# Tuning a minibinder against a lactoylglutathione lyase family enzyme

The target is a catechol 2,3-dioxygenase-like lactoylglutathione lyase family enzyme from Nonomuraea.

Target sequence: MTLHHVELWVESLEKALPGFTWLFGRLGYTPFQEWEHGRSWRCGQTYIVIEESPAALRVPYDRMRPGLNHLAFHADDVDAMVEEAGAHGWRLMFADRHPHAGGPAHYAAYLENEQGFEVELVGGVRA

Starting minibinder, 91 residues: SLLQRNIELATSDRGRQFFYGIYLAIKDAMAEVQFFIAAAEAERRRTGGGGARASAADIEEAKRELRRLRRLLSYVSAILREAQSRRQAAQ

Modelled complex:
Amino acid sequence: MTLHHVELWVESLEKALPGFTWLFGRLGYTPFQEWEHGRSWRCGQTYIVIEESPAALRVPYDRMRPGLNHLAFHADDVDAMVEEAGAHGWRLMFADRHPHAGGPAHYAAYLENEQGFEVELVGGVRA
Amino acid sequence: SLLQRNIELATSDRGRQFFYGIYLAIKDAMAEVQFFIAAAEAERRRTGGGGARASAADIEEAKRELRRLRRLLSYVSAILREAQSRRQAAQ
């Protein structure tokens, strides 16, 4: 059993879309929905929504508030995605400890964007 | 107007939750319709149409429903957005 969907609310859809479009496309998600305030991408039966929600409180996003801190994705090619990420608004976090910032047995990249979102790309074990 | 009355109702916490619930229900319905369209179109490509369970007409009907749902979503979105603006202006 998997997630049905996830919604991430952003302050500006226009500003957020280029980076998330690259991210989800590179992870193998395909475009699913588009409406006035949002877009979604699907992988199998799960979809992820990026929305400038009309119901959102008008406060700056801060992932350090209790709630959803970040999402982590399985990624087939973490190294290539890290090399590409900067061109699409995603910066590598913890560069001095990459690719083991999450521990010696954990091969991953942690990326953040201008809107303050963090995503983690988890690969297989590297030697 | 009905729109202005709905906006006013949506400025309270209870009213905001009510209209947001409608907004969510519409998005869920849209996703169901879009899953149907995607599956039906894929089946028709595989079978050439003749062996598919959904006809071209069934798919067009679903697309009409999707457009109707988008219009309803826009209407409820306007209520929520304007009500949120009024709430912030009062703070």
């Amino acid at each position: 059993m998997t997630l049905h969907h996830v919604e991430l609310w952003v302050e500006s859809l226009e500003k957020a879309l280029p980076g998330f479009t690259w991210l989800f496309g590179r992870l193998g998600y395909t475009p699913f929905q588009e409406w006035e305030h949002g877009r979604s991408w699907r992988c199998g039966q799960t979809y992820i929504v990026i929305e400038e929600s009309p119901a959102a409180l008008r406060v700056p996003y801060d992932r350090m508030r209790p709630g959803l801190n970040h999402l982590a994705f399985h990624a087939d090619d973490v190294d290539a995605m890290v090399e590409e990420a900067g061109a699409h608004g995603w910066r590598l976090m913890f560069a001095d400890r990459h690719p083991h910032a999450g521990g010696p047995a954990h091969y991953a990249a942690y990326l953040e964007n201008e809107q303050g979102f963090e995503v983690e790309l988890v690969g297989g074990v590297r030697a | 107007s009905l729109l202005q009355r709905n906006i006013e109702l949506a400025t309270s916490d209870r009213g905001r939750q009510f209209f947001y619930g409608i907004y969510l229900a519409i998005k869920d319905a849209m996703a169901e319709v879009q899953f149907f369209i995607a599956a039906a179109e894929a089946e028709r490509r595989r079978t050439g149409g003749g062996g598919a369970r959904a006809s071209a007409a069934d798919i067009e009907e679903a697309k009409r429903e999707l457009r109707r749902l988008r219009r309803l979503l826009s209407y409820v979105s306007a209520i929520l957005r304007e009500a949120q603006s009024r709430r912030q202006a009062a703070q």

Every structure and outcome here reflects a computed prediction of the interface, not a laboratory measurement.

1. Relative to the starting design, would F35D be expected to raise or lower binding? Neither; it would likely leave binding unchanged. F35, on the binder's helix 2, rests against the target's F32, R42 and Y47. Aspartate still touches F32, gives up Y47 and forms a salt bridge with R42. The charge pairing may repay what is lost with the aromatic ring. The starting sequence remains the working design, the best so far and the base for the next variant.

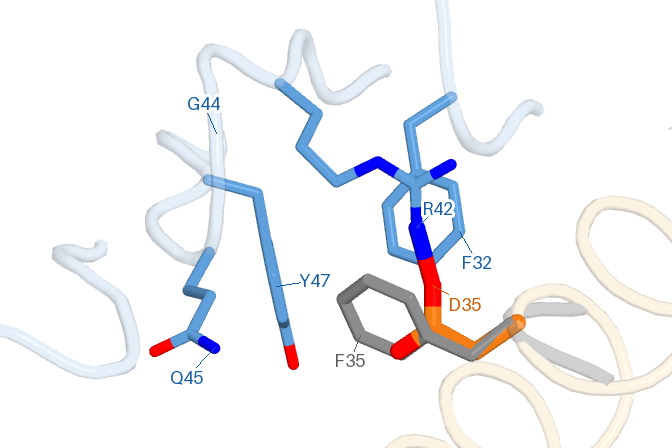
F35D beside the target's F32, R42 and Y47, with the old side chain in gray, the new one in orange and target residues in blue. Dashes in these pictures mark polar contacts in a single prediction; the text counts only contacts that most of the models share.

2. What's Y23F likely to do to binding? Likely nothing. On helix 2, the binder's Y23 hydrogen bonds to the target's W35 and E51 and leans on its P54. Phenylalanine lacks the hydroxyl and loses those bonds, but its ring lies against E51 and P54. Elsewhere, the binder's M30 meets the target's W35, and the binder's R81 reaches the target's H37 and E52 backbone. Either the hydroxyl adds little or these contacts make up for it, and the working design keeps tyrosine.

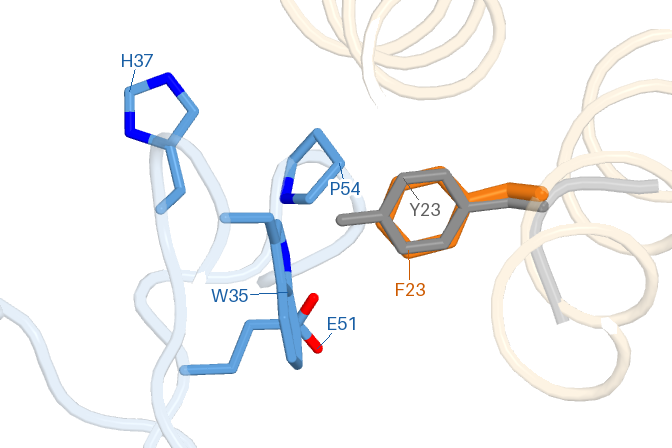
Y23F among the target's W35, H37, E51 and P54.

3. How does R16F look for binding? Promising: predicted binding improves. The binder's R16, on helix 2, only grazes A55 in a target loop, whereas phenylalanine settles against it. Alanine's methyl group offers no charge for an arginine to pair with, so a nonpolar ring is plausibly the better partner. Helix 3 also engages this loop more fully: the binder's R81 meets the target's P54, and the binder's Q84 and Q88 hydrogen bond to the target backbone at A55 and R58, respectively. R16F joins the working design.

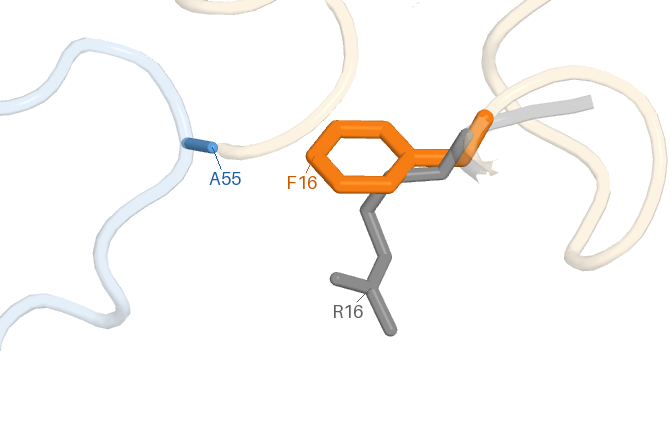
R16F next to the target's A55.

4. Does the R70Q variant hold on to the target more tightly? Seemingly not; its modelled grip stays similar. R70, on the binder's helix 3, donates a hydrogen bond to the backbone of the target's E34, a residue the shorter glutamine only brushes. That bond appears to contribute little, and the substitution is not carried forward.

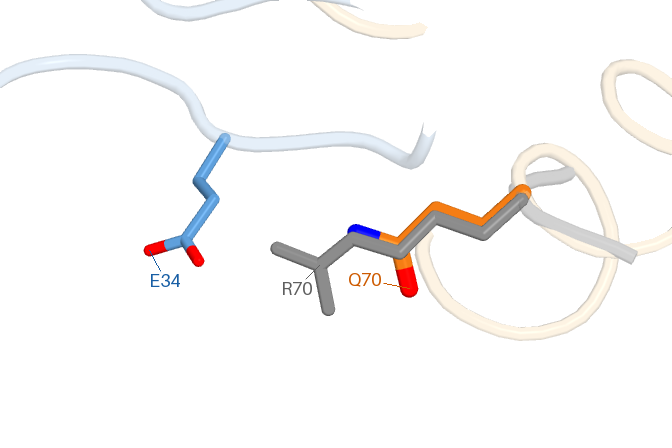
R70Q next to the target's E34.

5. Compared with the working design, would S85D be expected to raise or lower binding? Raise it, most likely. The binder's S85, on helix 3, has no lasting contact with the target, while aspartate forms a salt bridge with the target's R58. The binder's Q88 stops leaning on that arginine, but the binder's R81 gains hydrogen bonds to the target backbone at S53 and P54, and the binder's Y23 settles against the target's E51. The new negative charge probably helps secure the loop, and it may ease repulsion between the binder's R81 and the target's R58. S85D is carried forward.

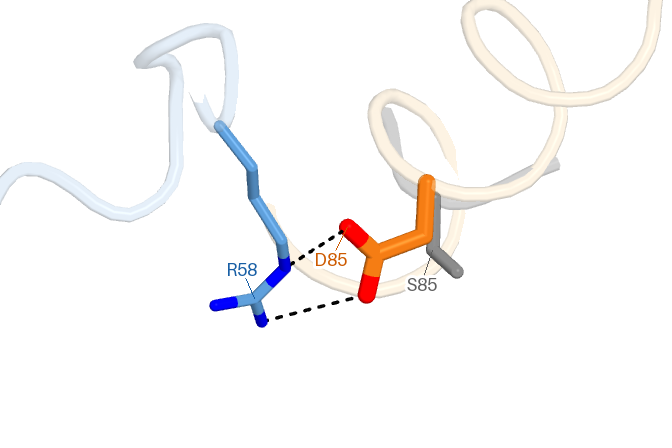
S85D with the target's R58.

6. What's A39D likely to do to binding? The prediction is little or nothing. A39, on the binder's helix 2, makes no consistent contact, and aspartate there reaches the target's R42 to form a salt bridge. Charged groups give up favorable interactions with water when they pair, which may cancel the benefit here. The working design keeps alanine.

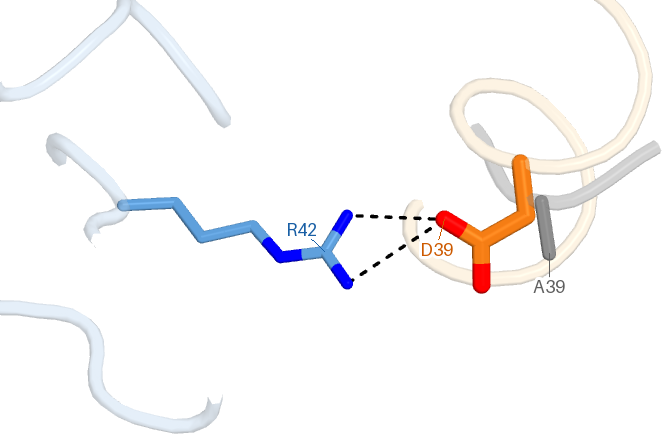
A39D with the target's R42.

7. How does Y23S look for binding? Unremarkable, with predicted binding about the same. In the working design, the binder's Y23 hydrogen bonds to the target's E51 and lies against both that residue and P54. The much smaller serine maintains none of this, and the binder's Q34 also loses its bond to the target's F32 backbone. The contacts don't explain why this costs so little, but together with Y23F it suggests that neither hydroxyl nor ring is essential. With nothing gained, Y23 stays.

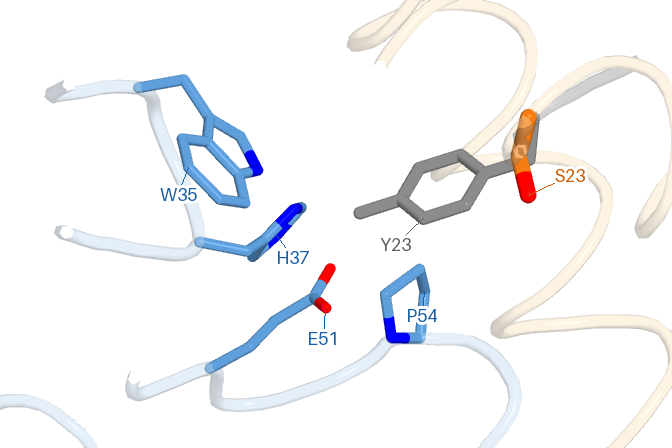
Y23S among the target's W35, H37, E51 and P54.

8. Does the A31P variant hold the target more tightly? Seemingly not; its predicted grip loosens. The binder's A31 sits within helix 2, against Y47 on a target strand, and proline touches the target's Q33 instead. The binder's Q34 loses its packing and hydrogen bond with the target's F32, although the binder's Y23 and S77 pick up contacts with the target's H37. Proline cannot donate the backbone hydrogen bond a helix relies on, so it probably distorts this stretch and changes how it meets the strands. The variant is set aside.

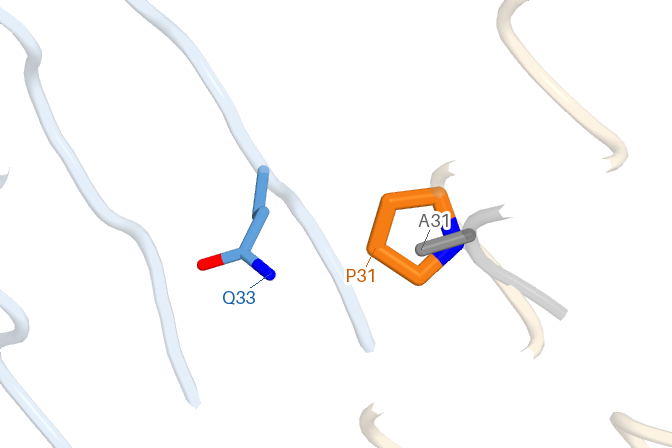
A31P near the target's Q33, with the old binder laid onto the new pose.

9. Would A31S, at the same position, be expected to raise or lower binding? Neither; binding likely stays level with the working design. Serine trades alanine's nonpolar contact with the target's Y47 for a hydrogen bond to it. The site seems to accept a small side chain, polar or not, provided the helix backbone is undisturbed. The working design retains A31.

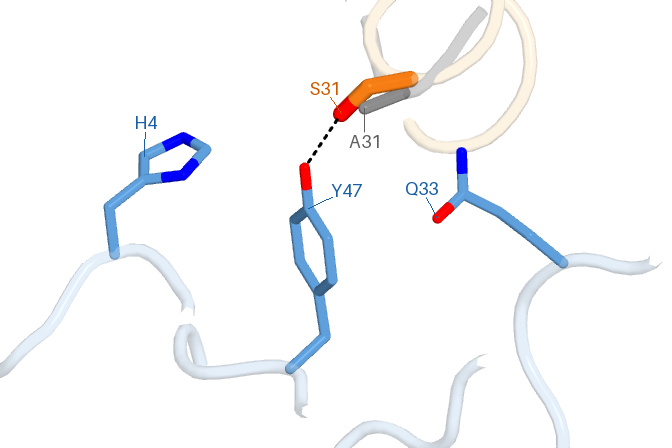
A31S with the target's H4, Q33 and Y47.

10. What's S77L likely to do to binding? It is predicted to diminish it sharply. The binder's S77, on helix 3, fits against the target's P54, and leucine extends that contact to the target's E36 and H37. Meanwhile, the binder's R81 loses hydrogen bonds to the target backbone at S53 and P54, and the binder's Y23 no longer rests on the target's E51. A reasonable reading is that leucine is too bulky and props the helix away from the loop, so touching more residues comes at the expense of fit. Serine stays.

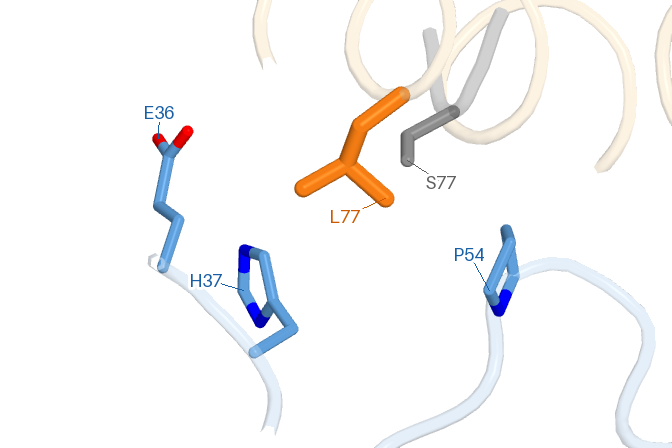
S77L among the target's E36, H37 and P54.

11. How does R81V look for binding? Poor; computed binding deteriorates. From helix 3, the binder's R81 hydrogen bonds to the target backbone at S53, P54 and A56, despite lying near the like charge of the target's R58. Valine still touches P54 and makes a backbone hydrogen bond with R58, but the earlier bonds disappear, and the binder's Q84 and Q88 come away from the target's L57. Arginine's reach and hydrogen bond donors seem worth more than relief from the charge repulsion. The working design keeps R81.

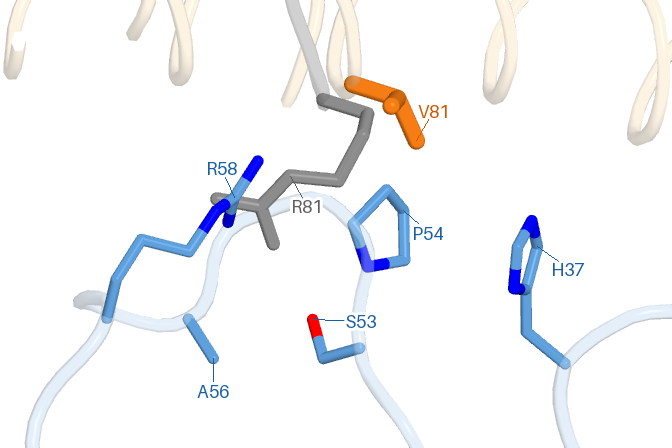
R81V beside the target's H37, S53, P54, A56 and R58.

12. Does the Q34E variant bind more tightly? Seemingly not; its predicted hold is similar. The binder's Q34, on helix 2, lies across the target's F32 and Q33 and hydrogen bonds to the F32 backbone. Glutamate has nearly the same shape and preserves the packing, but it lacks the amide donor and the bond goes. That bond looks dispensable, though the substitution offers no gain and is left out.

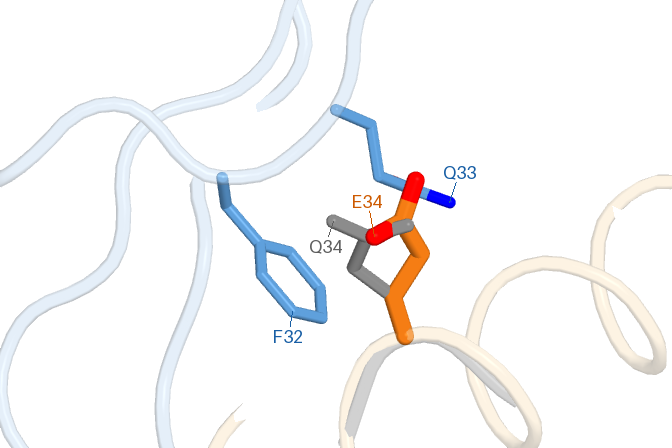
Q34E with the target's F32 and Q33.

13. Relative to the working design, would D85E be expected to raise or lower binding? Lower it, most likely. Either acid at binder position 85 forms a salt bridge with the target's R58. The difference appears a helical turn away, where the binder's R81 loses hydrogen bonds to the target backbone at P54 and A56. Glutamate's extra methylene may hold the charge pair at a spacing that unsettles its neighbors. Aspartate remains in place.

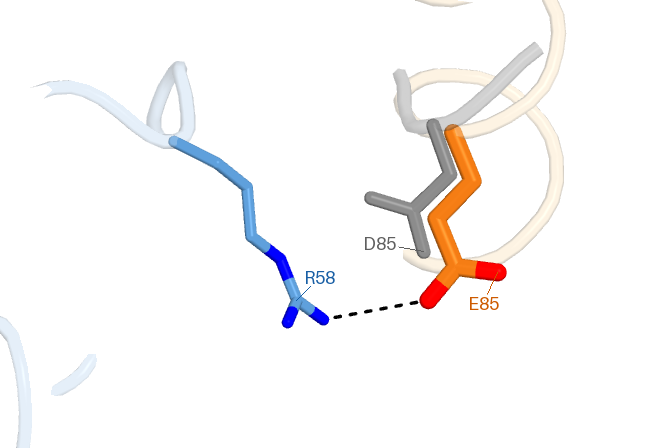
D85E with the target's R58.

14. What's A38D likely to do to binding? Enhance it, according to the prediction. The binder's A38, on helix 2, scarcely reaches the target's R42, while aspartate forms a salt bridge with it. The binder's Q34 loses its bond to the target's F32 backbone, which already looked expendable. Aspartates at binder positions 35 and 39 pair with the same arginine without benefit, so position 38 may offer better geometry while leaving the binder's F35 ring in place. A38D enters the working design.

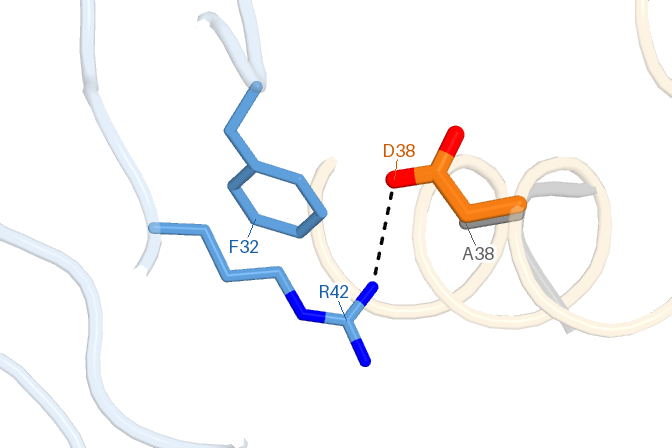
A38D beside the target's F32 and R42.

15. How does E61R look for binding? Unremarkable, with no real change expected. This reverses a charge on the binder's helix 3, but neither glutamate nor arginine keeps up any contact with the target. The position is probably too far from the interface to matter, and E61 is retained.

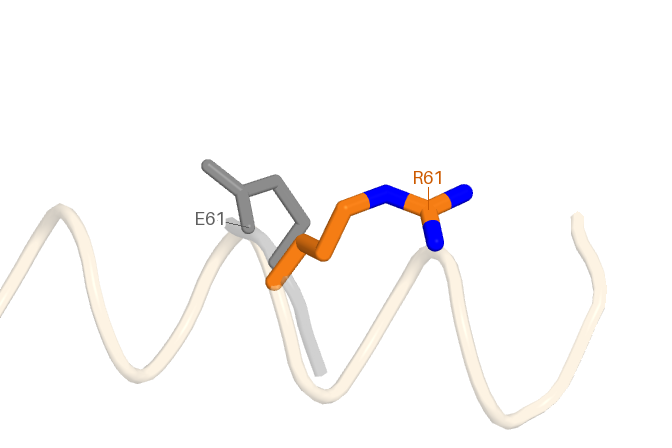
E61R on the binder, with no target residue close enough to be drawn.

16. Does the F36Y variant grip the target more firmly? Seemingly not; modelled binding stays much the same. The binder's F36 follows the interface residue F35 on helix 2, but consecutive side chains in a helix point in different directions. Neither phenylalanine nor tyrosine engages the target here, so the added hydroxyl apparently has nothing to offer it. The working design is unchanged.

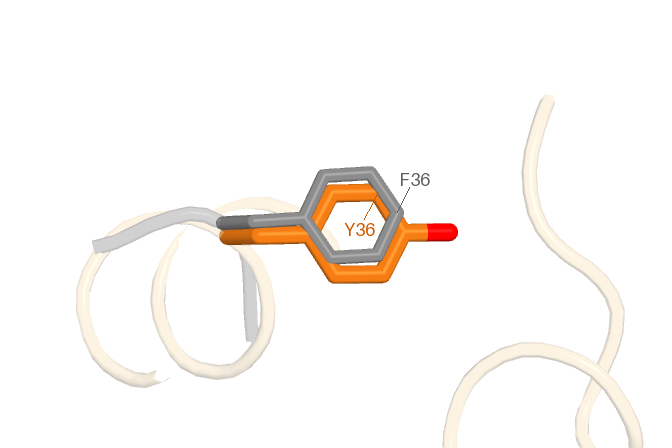
F36Y on the binder, with no target residue near enough to show.

17. Would F16D be expected to raise or lower binding? Lower it, most likely, and by a wide margin. Aspartate loses the contact that the binder's F16 makes with the target's A55, and the binder's Q84 and Q88 both part from the target's L57. Phenylalanine outperforms a positive and a negative residue at this position, which suggests that nonpolar contact matters here and may also help seat the loop against helix 3. F16 stays.

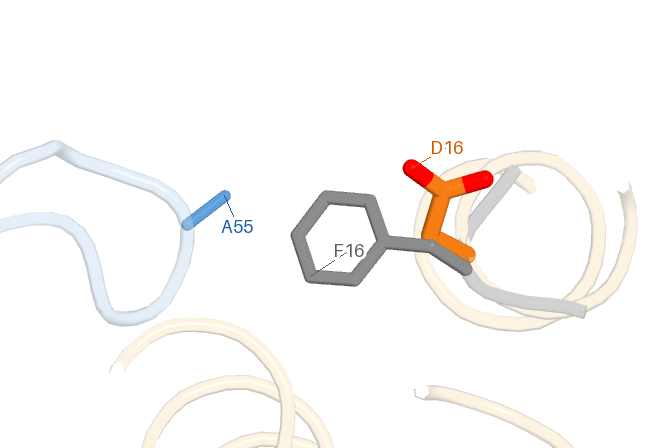
F16D next to the target's A55.

18. What's L80M likely to do to binding? Likely nothing, as modelled. The binder's L80, on helix 3, rests on the target's P54. Methionine keeps that contact and stretches to the target's A55, while the backbone hydrogen bond between the binder's R81 and the target's P54 disappears. The gain and loss may offset each other, and leucine is kept.

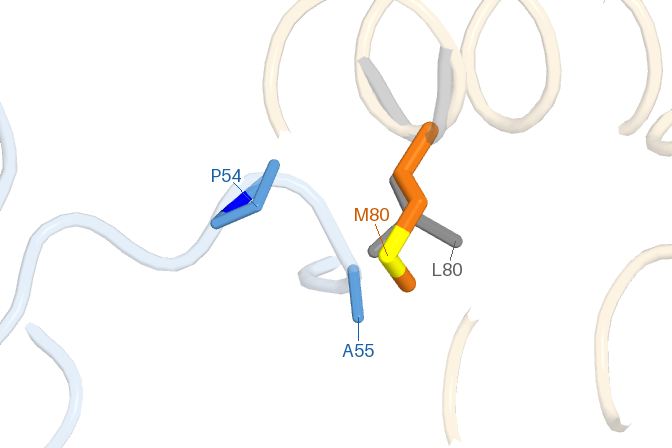
L80M with the target's P54 and A55.

The best design overall carries R16F, A38D and S85D. It is predicted to bind far better than the starting design, and its interface is modelled with confidence.

Final sequence: SLLQRNIELATSDRGFQFFYGIYLAIKDAMAEVQFFIDAAEAERRRTGGGGARASAADIEEAKRELRRLRRLLSYVSAILREAQDRRQAAQ

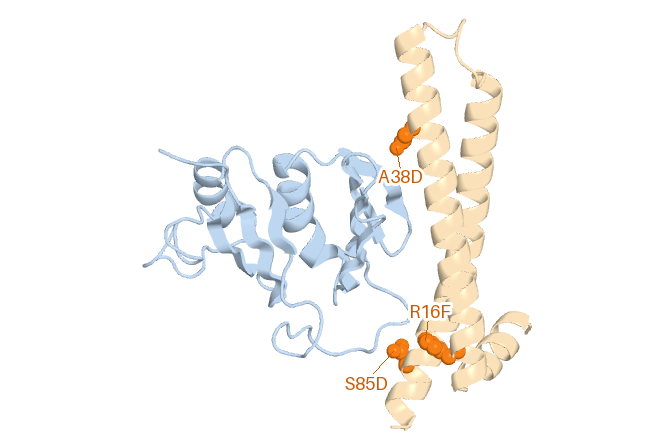
The whole final complex, with the target in pale blue, the binder in pale orange and side chains that differ from the start as orange spheres.

The predictions favor a binder that fits closely around the target loop from S53 to R58. On the binder, that means a nonpolar ring at position 16 for the target's A55, a small residue at 77 beside the target's P54, an arginine at 81 to hydrogen bond with the loop backbone, and an aspartate at 85 for the target's R58. Leucine and methionine serve about equally at binder position 80. The binder's Q84 and Q88 also hold this loop, though no variant tests them directly.

Along the target's strands, the predictions favor an aspartate at binder position 38 for the target's R42, and alanine or serine at binder position 31 for the target's Y47. The binder's K27 pairs with the target's E7 and E51, and the binder's M30 and L73 cover the target's W35, but their importance is likewise untested. Binder positions 23, 34, 35, 39 and 70 tolerate the substitutions tried, as do 36 and 61 away from the interface.

The binder changes that the predictions disfavor most are an acid at 16 and a bulky leucine at 77, followed by proline at 31, valine at 81 and the longer glutamate at 85. Against this target, a new contact is most likely to help when it leaves the fit around the loop intact.